# Designing a minibinder against a bacterial CRM domain

The target, a bacterial CRM domain-containing protein, posed a problem of mixed chemistry. Its binding site spanned helix, strand and loop, with flexible, positively charged lysines set among small polar residues and exposed isoleucines. A partner for such a surface must accommodate charge and cover nonpolar patches without stranding polar groups away from water.

Target sequence: MNAKKRSKLSSLSHHLDPLVFIGRGGVNDGVINSIEKNIEKYELIKVKFNDHKENKKELSKKISETLDCEVVKIIGHTLILYKENSDSEKRSIKV

Starting design, an 87-residue helical minibinder: QSLEEIFQEFIEITFFLFYVNQQDYERLIEEAEQEFEQNAQQNDQGQEQQIEQEFEEDAEDLIEQFFEEFFLLFAEAIEEIYQILFA

In silico complex, binder last:
Amino acid sequence: MNAKKRSKLSSLSHHLDPLVFIGRGGVNDGVINSIEKNIEKYELIKVKFNDHKENKKELSKKISETLDCEVVKIIGHTLILYKENSDSEKRSIKV
Amino acid sequence: QSLEEIFQEFIEITFFLFYVNQQDYERLIEEAEQEFEQNAQQNDQGQEQQIEQEFEEDAEDLIEQFFEEFFLLFAEAIEEIYQILFA
Repeated sequence: MNAKKRSKLSSLSHHLDPLVFIGRGGVNDGVINSIEKNIEKYELIKVKFNDHKENKKELSKKISETLDCEVVKIIGHTLILYKENSDSEKRSIKV
Repeated sequence: QSLEEIFQEFIEITFFLFYVNQQDYERLIEEAEQEFEQNAQQNDQGQEQQIEQEFEEDAEDLIEQFFEEFFLLFAEAIEEIYQILFA
């Protein structure tokens, strides 16, 4: 992902509400499935750490590797993820 | 794309990057304030020090991310200029 695209995604993410929450169970199969479904639909999503904040960088890398998605940024207790939909008709974000 | 367009785009995106960074910093302040308010209801001084440390770490990360993003934008602009001048 080039720097112009990353900056545009960062700007667009500012107004998003979290769709997925990471609680005491950490990044389990349920969280992974929820992220996968939401990122397929919306491409750019916000995930909030309600627990495991001390491991947020490691957990974010795990999510990125598992789902083959991009980490746009980590701000405080939130994680911004992006994955372009392979079906051009389902793409909601044009960057 | 002309050299003027590359330069204008770099300036515009860099300004937005700085603006978004300032907004993200304000968000970090708001999160810390909410945690302090919740902690004041519980009267836990040990947790206040932890909240302060987390804020400082998150603020340092934000600054680091800003400079990393800026230098990547700068490198891309230089590459685009090179392609026009020497390709």

All structures and binding outcomes here came from prediction, and none was measured. Each trial made one mutation in the incumbent, the best design up to that point, and was compared with it.

## Trial 1: Q38E

With Q38E, in the binder's first helix, predicted binding was essentially unchanged. Neither glutamine nor glutamate kept up any contact with the target, so the added negative charge apparently had no lysine to pair with. The starting design remained the incumbent.

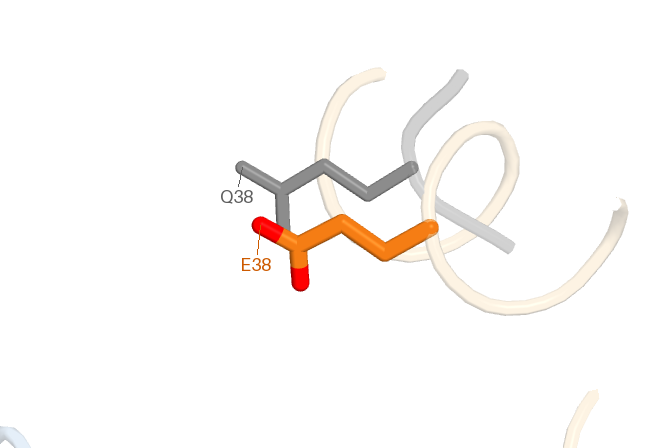
Q38E, with the old side chain in gray and the new one in orange; target residues, blue in the close-ups, are too distant to appear here. The close-ups each come from a single predicted structure, whose polar contacts are dashed; only those that persist from model to model count as bonds in the text.

## Trial 2: D24I

The D24I variant was predicted to bind better. Asp24, in the first helix, had formed a salt bridge with target Lys73 and rested against target Ile75. Isoleucine gave up the charge pair and made nonpolar contact with both strand residues. A lysine's long hydrocarbon stem can serve as a hydrophobic surface, and covering it together with Ile75 may have been worth more than the bridge.

Other contacts shifted too. Binder Glu9 and Glu54 gained salt bridges to target Lys8 and Lys53, while binder Glu35 and Asp61 lost theirs to Lys53 and Lys57, and binder Leu28 drew away from Ile75. D24I was carried forward.

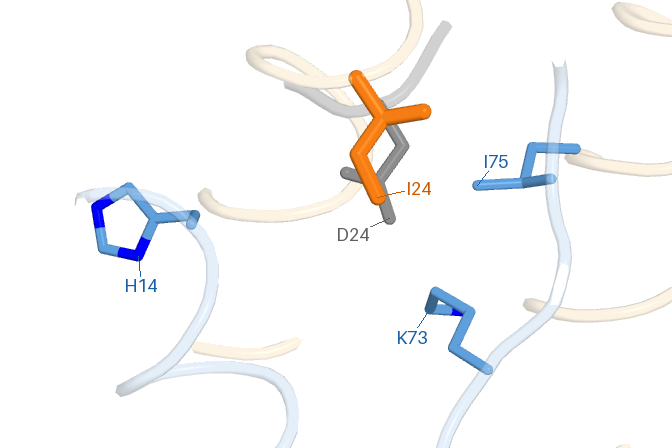
D24I beside target His14, Lys73 and Ile75.

## Trial 3: L28E

L28E made binding far less likely, by the model. Leu28, a turn along from Ile24, had only grazed target Gly76, yet the glutamate variant could not be placed on the target with confidence. So light a contact hardly explains the result. The leucine may have supported the binder's own fold, or a charge may have been unwelcome near target Ile75. The incumbent kept its leucine.

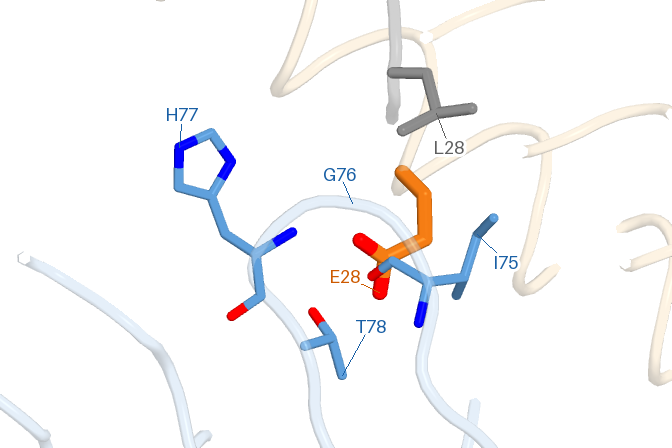
L28E laid onto the earlier design's pose, with target Ile75, Gly76, His77 and Thr78.

## Trial 4: L17F

L17F was predicted to stabilize the complex. Leu17, in the first helix, had made no lasting contact with the target, whereas phenylalanine just reached Ser7 on the target's helix. The larger ring may have filled spare room at the interface, although that faint contact is thin evidence for a mechanism. This variant became the incumbent.

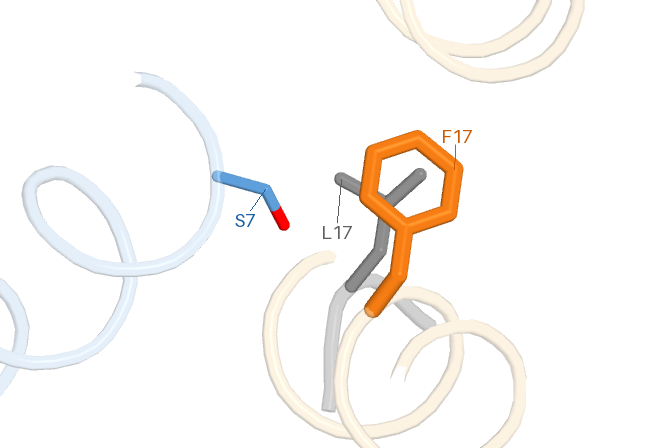
L17F next to target Ser7.

## Trial 5: F17Y

The model predicted worse binding for F17Y. Where phenylalanine had brushed target Ser7, tyrosine formed a hydrogen bond to target Lys73. That lysine in turn lost its contact with binder Ile24 and its salt bridge with binder Glu69, though binder Ile13 gained contact with target Lys8. The new hydroxyl seems to have competed for a lysine that was already well engaged, so the hydrogen bond brought no net benefit. Phe17 stayed.

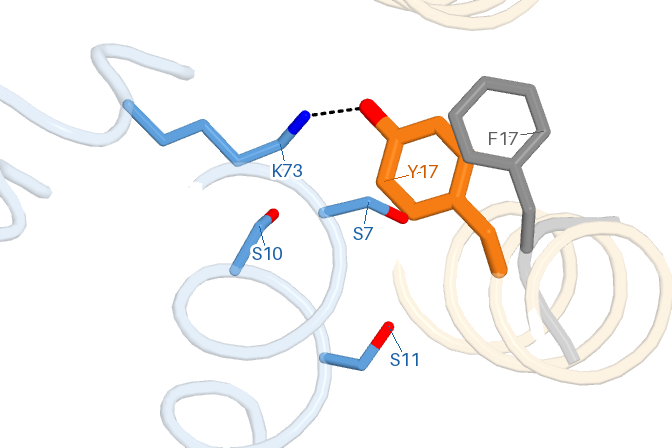
F17Y among target Ser7, Ser10, Ser11 and Lys73.

## Trial 6: E35D

Despite preserving the charge, E35D was predicted to bind far worse. Glu35, in the first helix, had lightly touched His77 in a target loop, and the shorter aspartate had no persistent partner. That small loss does not account for so large an effect. Aspartate is also a poorer helix former than glutamate, which may have contributed. The mutation was dropped.

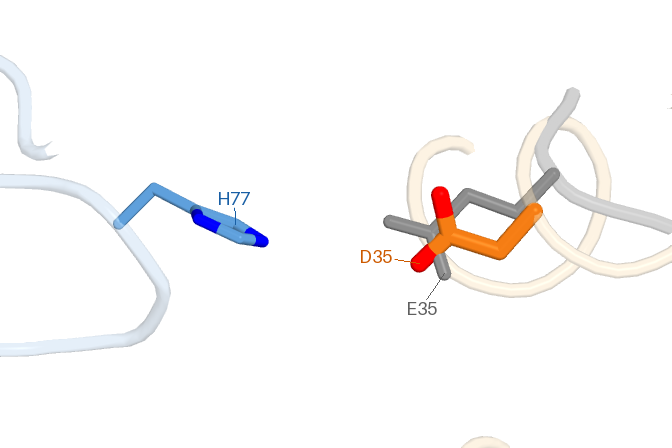
E35D near target His77.

## Trial 7: E76G

E76G was predicted to destabilize the complex severely. Glu76, in the binder's second helix, had lain against target Asn2 and Ala3 and hydrogen-bonded to the backbone of Ala3 and Lys4. Backbone NH groups at the start of a helix lack partners within it, and a carboxylate is well suited to capping them. Glycine offered no such group and probably loosened the binder's helix as well. The model found no reliable binding arrangement, and the incumbent stood.

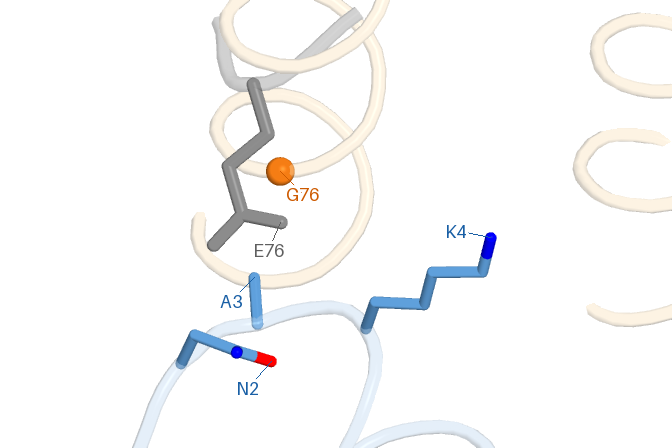
E76G with target Asn2, Ala3 and Lys4.

## Trial 8: Q65Y

For Q65Y, the predicted binding was much worse. Gln65, in the second helix, had hydrogen-bonded to target Lys73 and to the backbone of target Ile74. Tyrosine instead leaned on Lys73 and Ile75 and bonded to target Ser10.

Binder Ile24 lost its hold on Lys73 and Ile75, a salt bridge to target Lys56 passed from binder Asp58 to Asp61, and binder Glu69 paired with target Arg6. The bulky ring appears to have displaced Ile24 from its patch while abandoning the strand's backbone. Gln65 was retained.

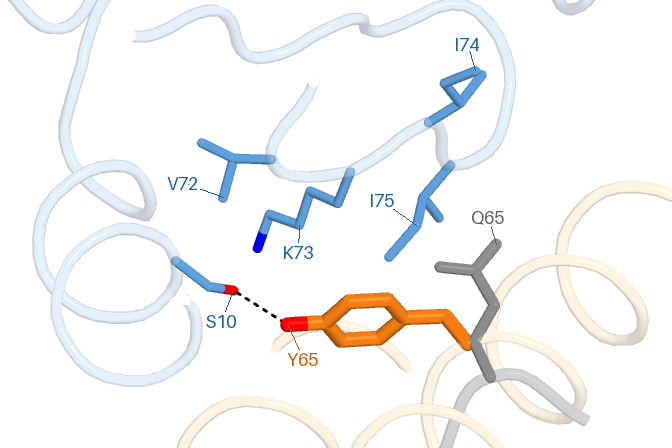
Q65Y with target Ser10 and the stretch from Val72 to Ile75.

## Trial 9: V20T

The V20T variant was predicted to bind far better. Valine and threonine at this first-helix position both sat against target Ser11, and the only contact gained was between binder Ile13 and target Lys8. Threonine keeps valine's branched shape but replaces a methyl with a hydroxyl, which plausibly suited the polar surroundings of target Ser10, Ser11 and His14. No new hydrogen bond appeared, however, and the contacts leave the size of the gain unexplained. V20T joined D24I and L17F in the incumbent.

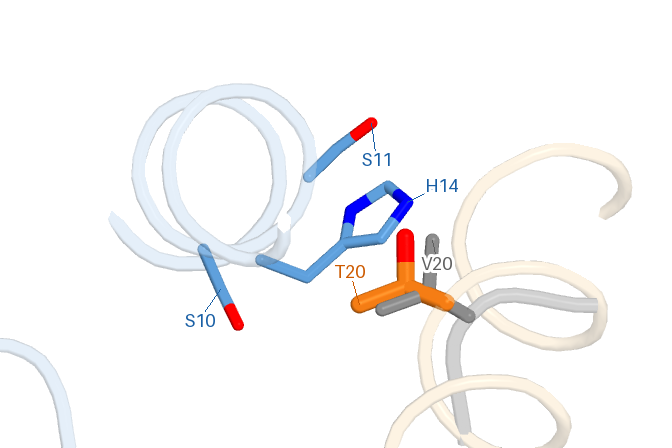
V20T facing target Ser10, Ser11 and His14.

## Trial 10: L28E

L28E, now in a design carrying Phe17 and Thr20, was predicted to destabilize the complex greatly. Leu28 had skimmed target Ile75 and Gly76, and with glutamate the model again settled on no dependable placement. Seeing this in both backgrounds suggested that the position needed its nonpolar side chain, however marginal its target contacts. The incumbent was unchanged.

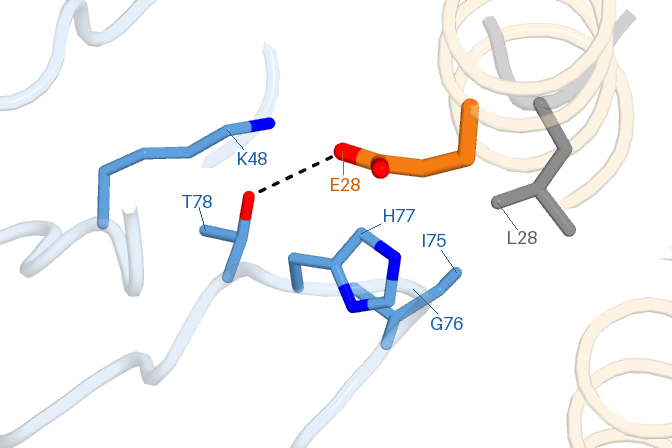
L28E near target Lys48, Ile75, Gly76, His77 and Thr78.

## Trial 11: E54R

By the model, E54R left the binder much less likely to bind. Glu54, in the second helix, had lain along target Lys53 and formed a salt bridge with it. Arginine put a positive charge beside that loop lysine, probably turning attraction into repulsion. The bridges from binder Asp58 to Lys53 and from binder Glu9 to target Lys8 also disappeared, and a new hydrogen bond between binder Glu35 and target His77 did not compensate. Glu54 was kept.

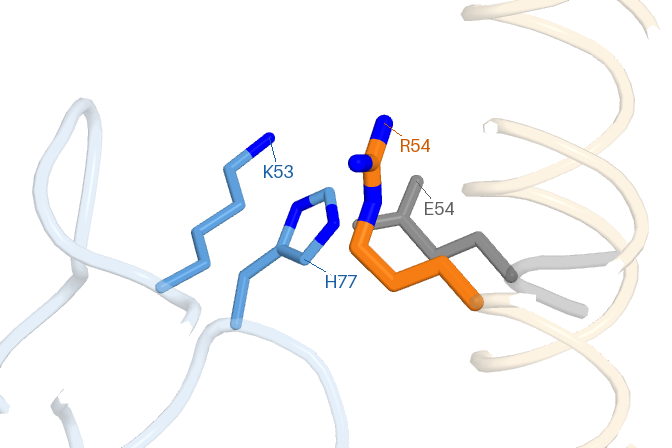
E54R beside target Lys53 and His77.

## Trial 12: D58N

D58N was predicted to bind far worse. Asp58, a helical turn from Glu54, had shared in pairing with target Lys53. Asparagine, similar in size but neutral, lost that salt bridge and settled against target Gly76, while binder Glu54 picked up a hydrogen bond to target His77. Because the shape changed so little, the missing charge was the likeliest cause. The mutation was not adopted.

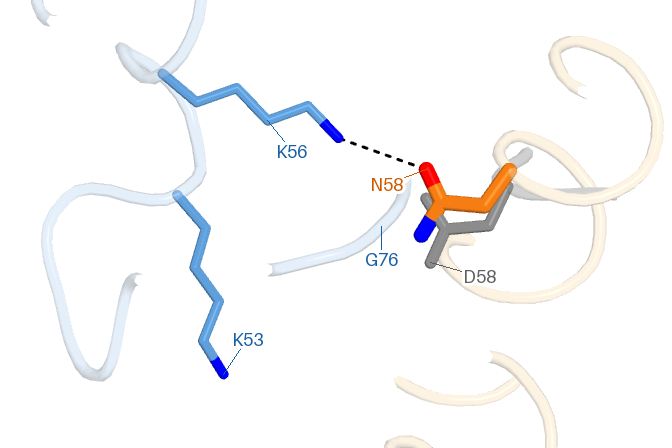
D58N with target Lys53, Lys56 and Gly76.

## Trial 13: T20I

With T20I, the design was predicted to bind worse. Isoleucine preserved threonine's contact with target Ser11 and extended it to His14, so touching more of the target was not enough. Threonine had now outperformed both valine and isoleucine, consistent with a preference for a small, partly polar side chain here. Thr20 remained in the incumbent.

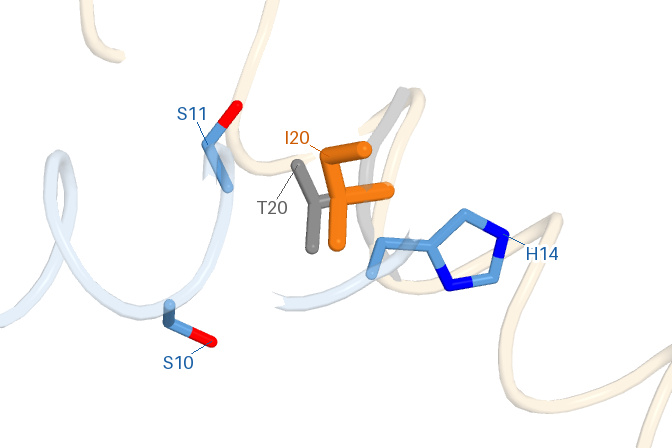
T20I facing target Ser10, Ser11 and His14.

## Trial 14: A32I

The model judged A32I far less likely to bind. Ala32, in the first helix, had no regular contact with the target, but the isoleucine variant yielded no trustworthy complex. The interface contacts offer no explanation. A larger, branched side chain may have disturbed the way the binder's helices fitted together. Alanine was retained.

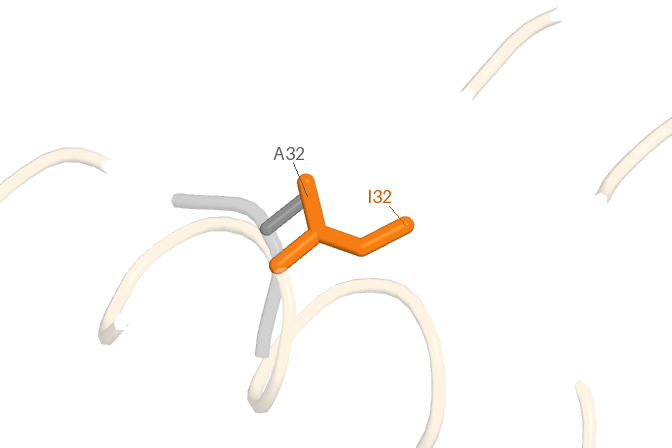
A32I laid onto the earlier design's pose, with no target residue close enough to be drawn.

## Trial 15: I24N

I24N was predicted to destabilize the complex sharply. Ile24 had covered target Lys73 and Ile75, and with asparagine the binder's position became uncertain. The amide offered neither isoleucine's hydrophobic surface nor the charge with which the original aspartate had engaged Lys73, which may explain its poor showing. The incumbent kept Ile24.

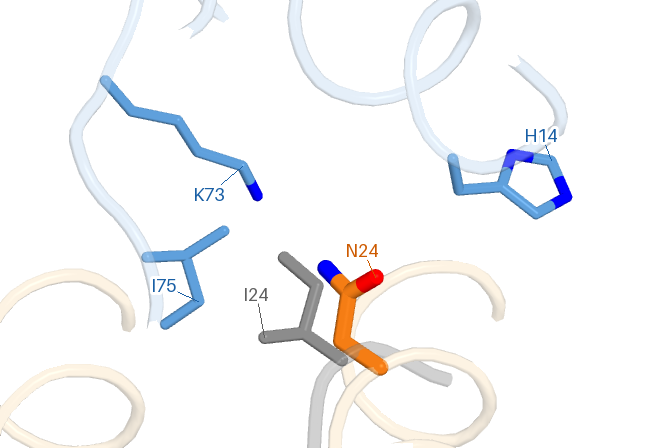
I24N beside target His14, Lys73 and Ile75.

## Trial 16: Q65E

Much worse binding was predicted for Q65E. Gln65 had bonded to target Lys73 and the Ile74 backbone, while the glutamate variant could not be docked convincingly. Glutamate might seem a natural partner for lysine, but it cannot donate a hydrogen bond as glutamine's amide can. Taken with the tyrosine result, this suggested that the strand required both the size and the bonding pattern of glutamine. The mutation was discarded.

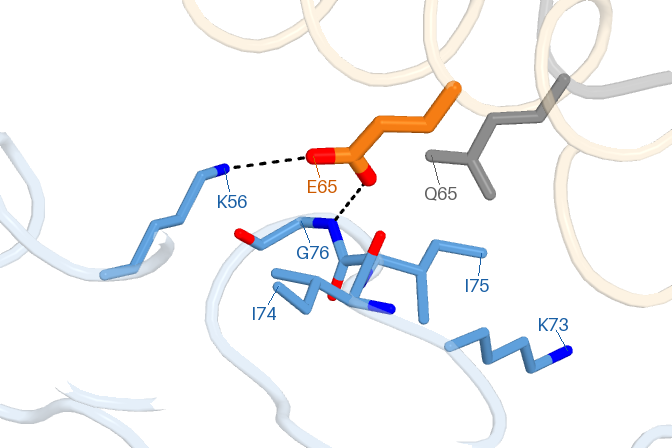
Q65E with target Lys56 and the stretch from Lys73 to Gly76.

## Trial 17: E76F

The E76F variant was far less likely to bind, by the model. Glu76 had nestled against target Asn2 and Ala3 and bonded to the backbone of Ala3 and Lys4. Phenylalanine supplied bulk but no hydrogen-bond acceptor, and no credible bound arrangement emerged. Since a large side chain fared poorly just as glycine had, the carboxylate was probably what mattered. The incumbent stood.

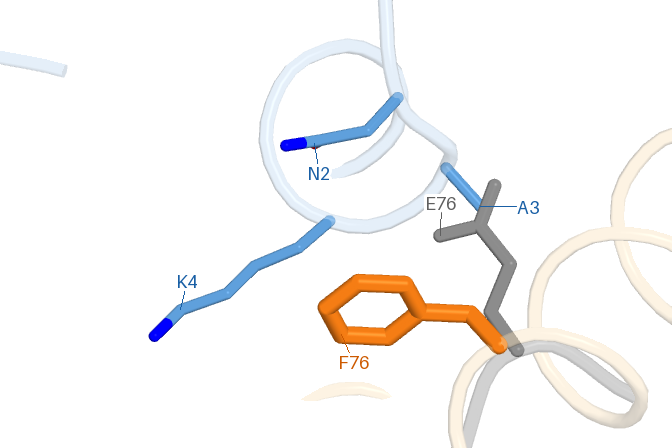
E76F with target Asn2, Ala3 and Lys4.

## The final design

The best design overall came from trial 9 and carried L17F, V20T and D24I. It was predicted to bind far better than the starting design, and its interface was modelled with confidence.

Final sequence: QSLEEIFQEFIEITFFFFYTNQQIYERLIEEAEQEFEQNAQQNDQGQEQQIEQEFEEDAEDLIEQFFEEFFLLFAEAIEEIYQILFA

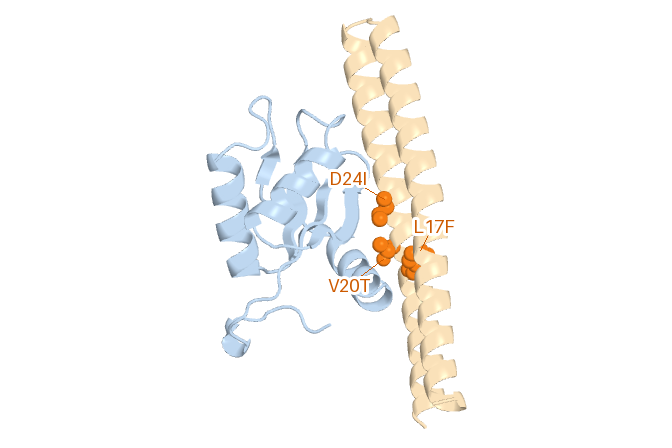
The whole final complex, with the target in pale blue, the binder in pale orange and the side chains that differ from the start as orange spheres.

## What this target wants from a binder

Along the binder's first helix, the predictions favored matching each side chain to its local surface. That meant hydrophobic Ile24 over target Lys73 and Ile75, small polar Thr20 against target Ser11, and an aromatic ring without a hydroxyl at position 17, near target Ser7.

On the second helix, they favored specific polar groups: glutamate at 76 to cap the target's helix at Ala3 and Lys4, glutamine at 65 to bond with target Lys73 and the Ile74 backbone, and acids at 54 and 58 for target Lys53. Binder Glu9, Glu69 and Glu80 also paired with target lysines, and binder Ile13, Leu62 and Leu73 added nonpolar contact, but none of these was mutated.

The predictions disfavored neutralizing or reversing the charges facing Lys53, replacing the side chains that bonded to the target's backbone, and adding hydrogen bonds or bulk at the expense of Ile24's contacts. They also favored keeping binder Leu28, Ala32 and Glu35, where the substitutions tried were costly despite little or no contact with the target.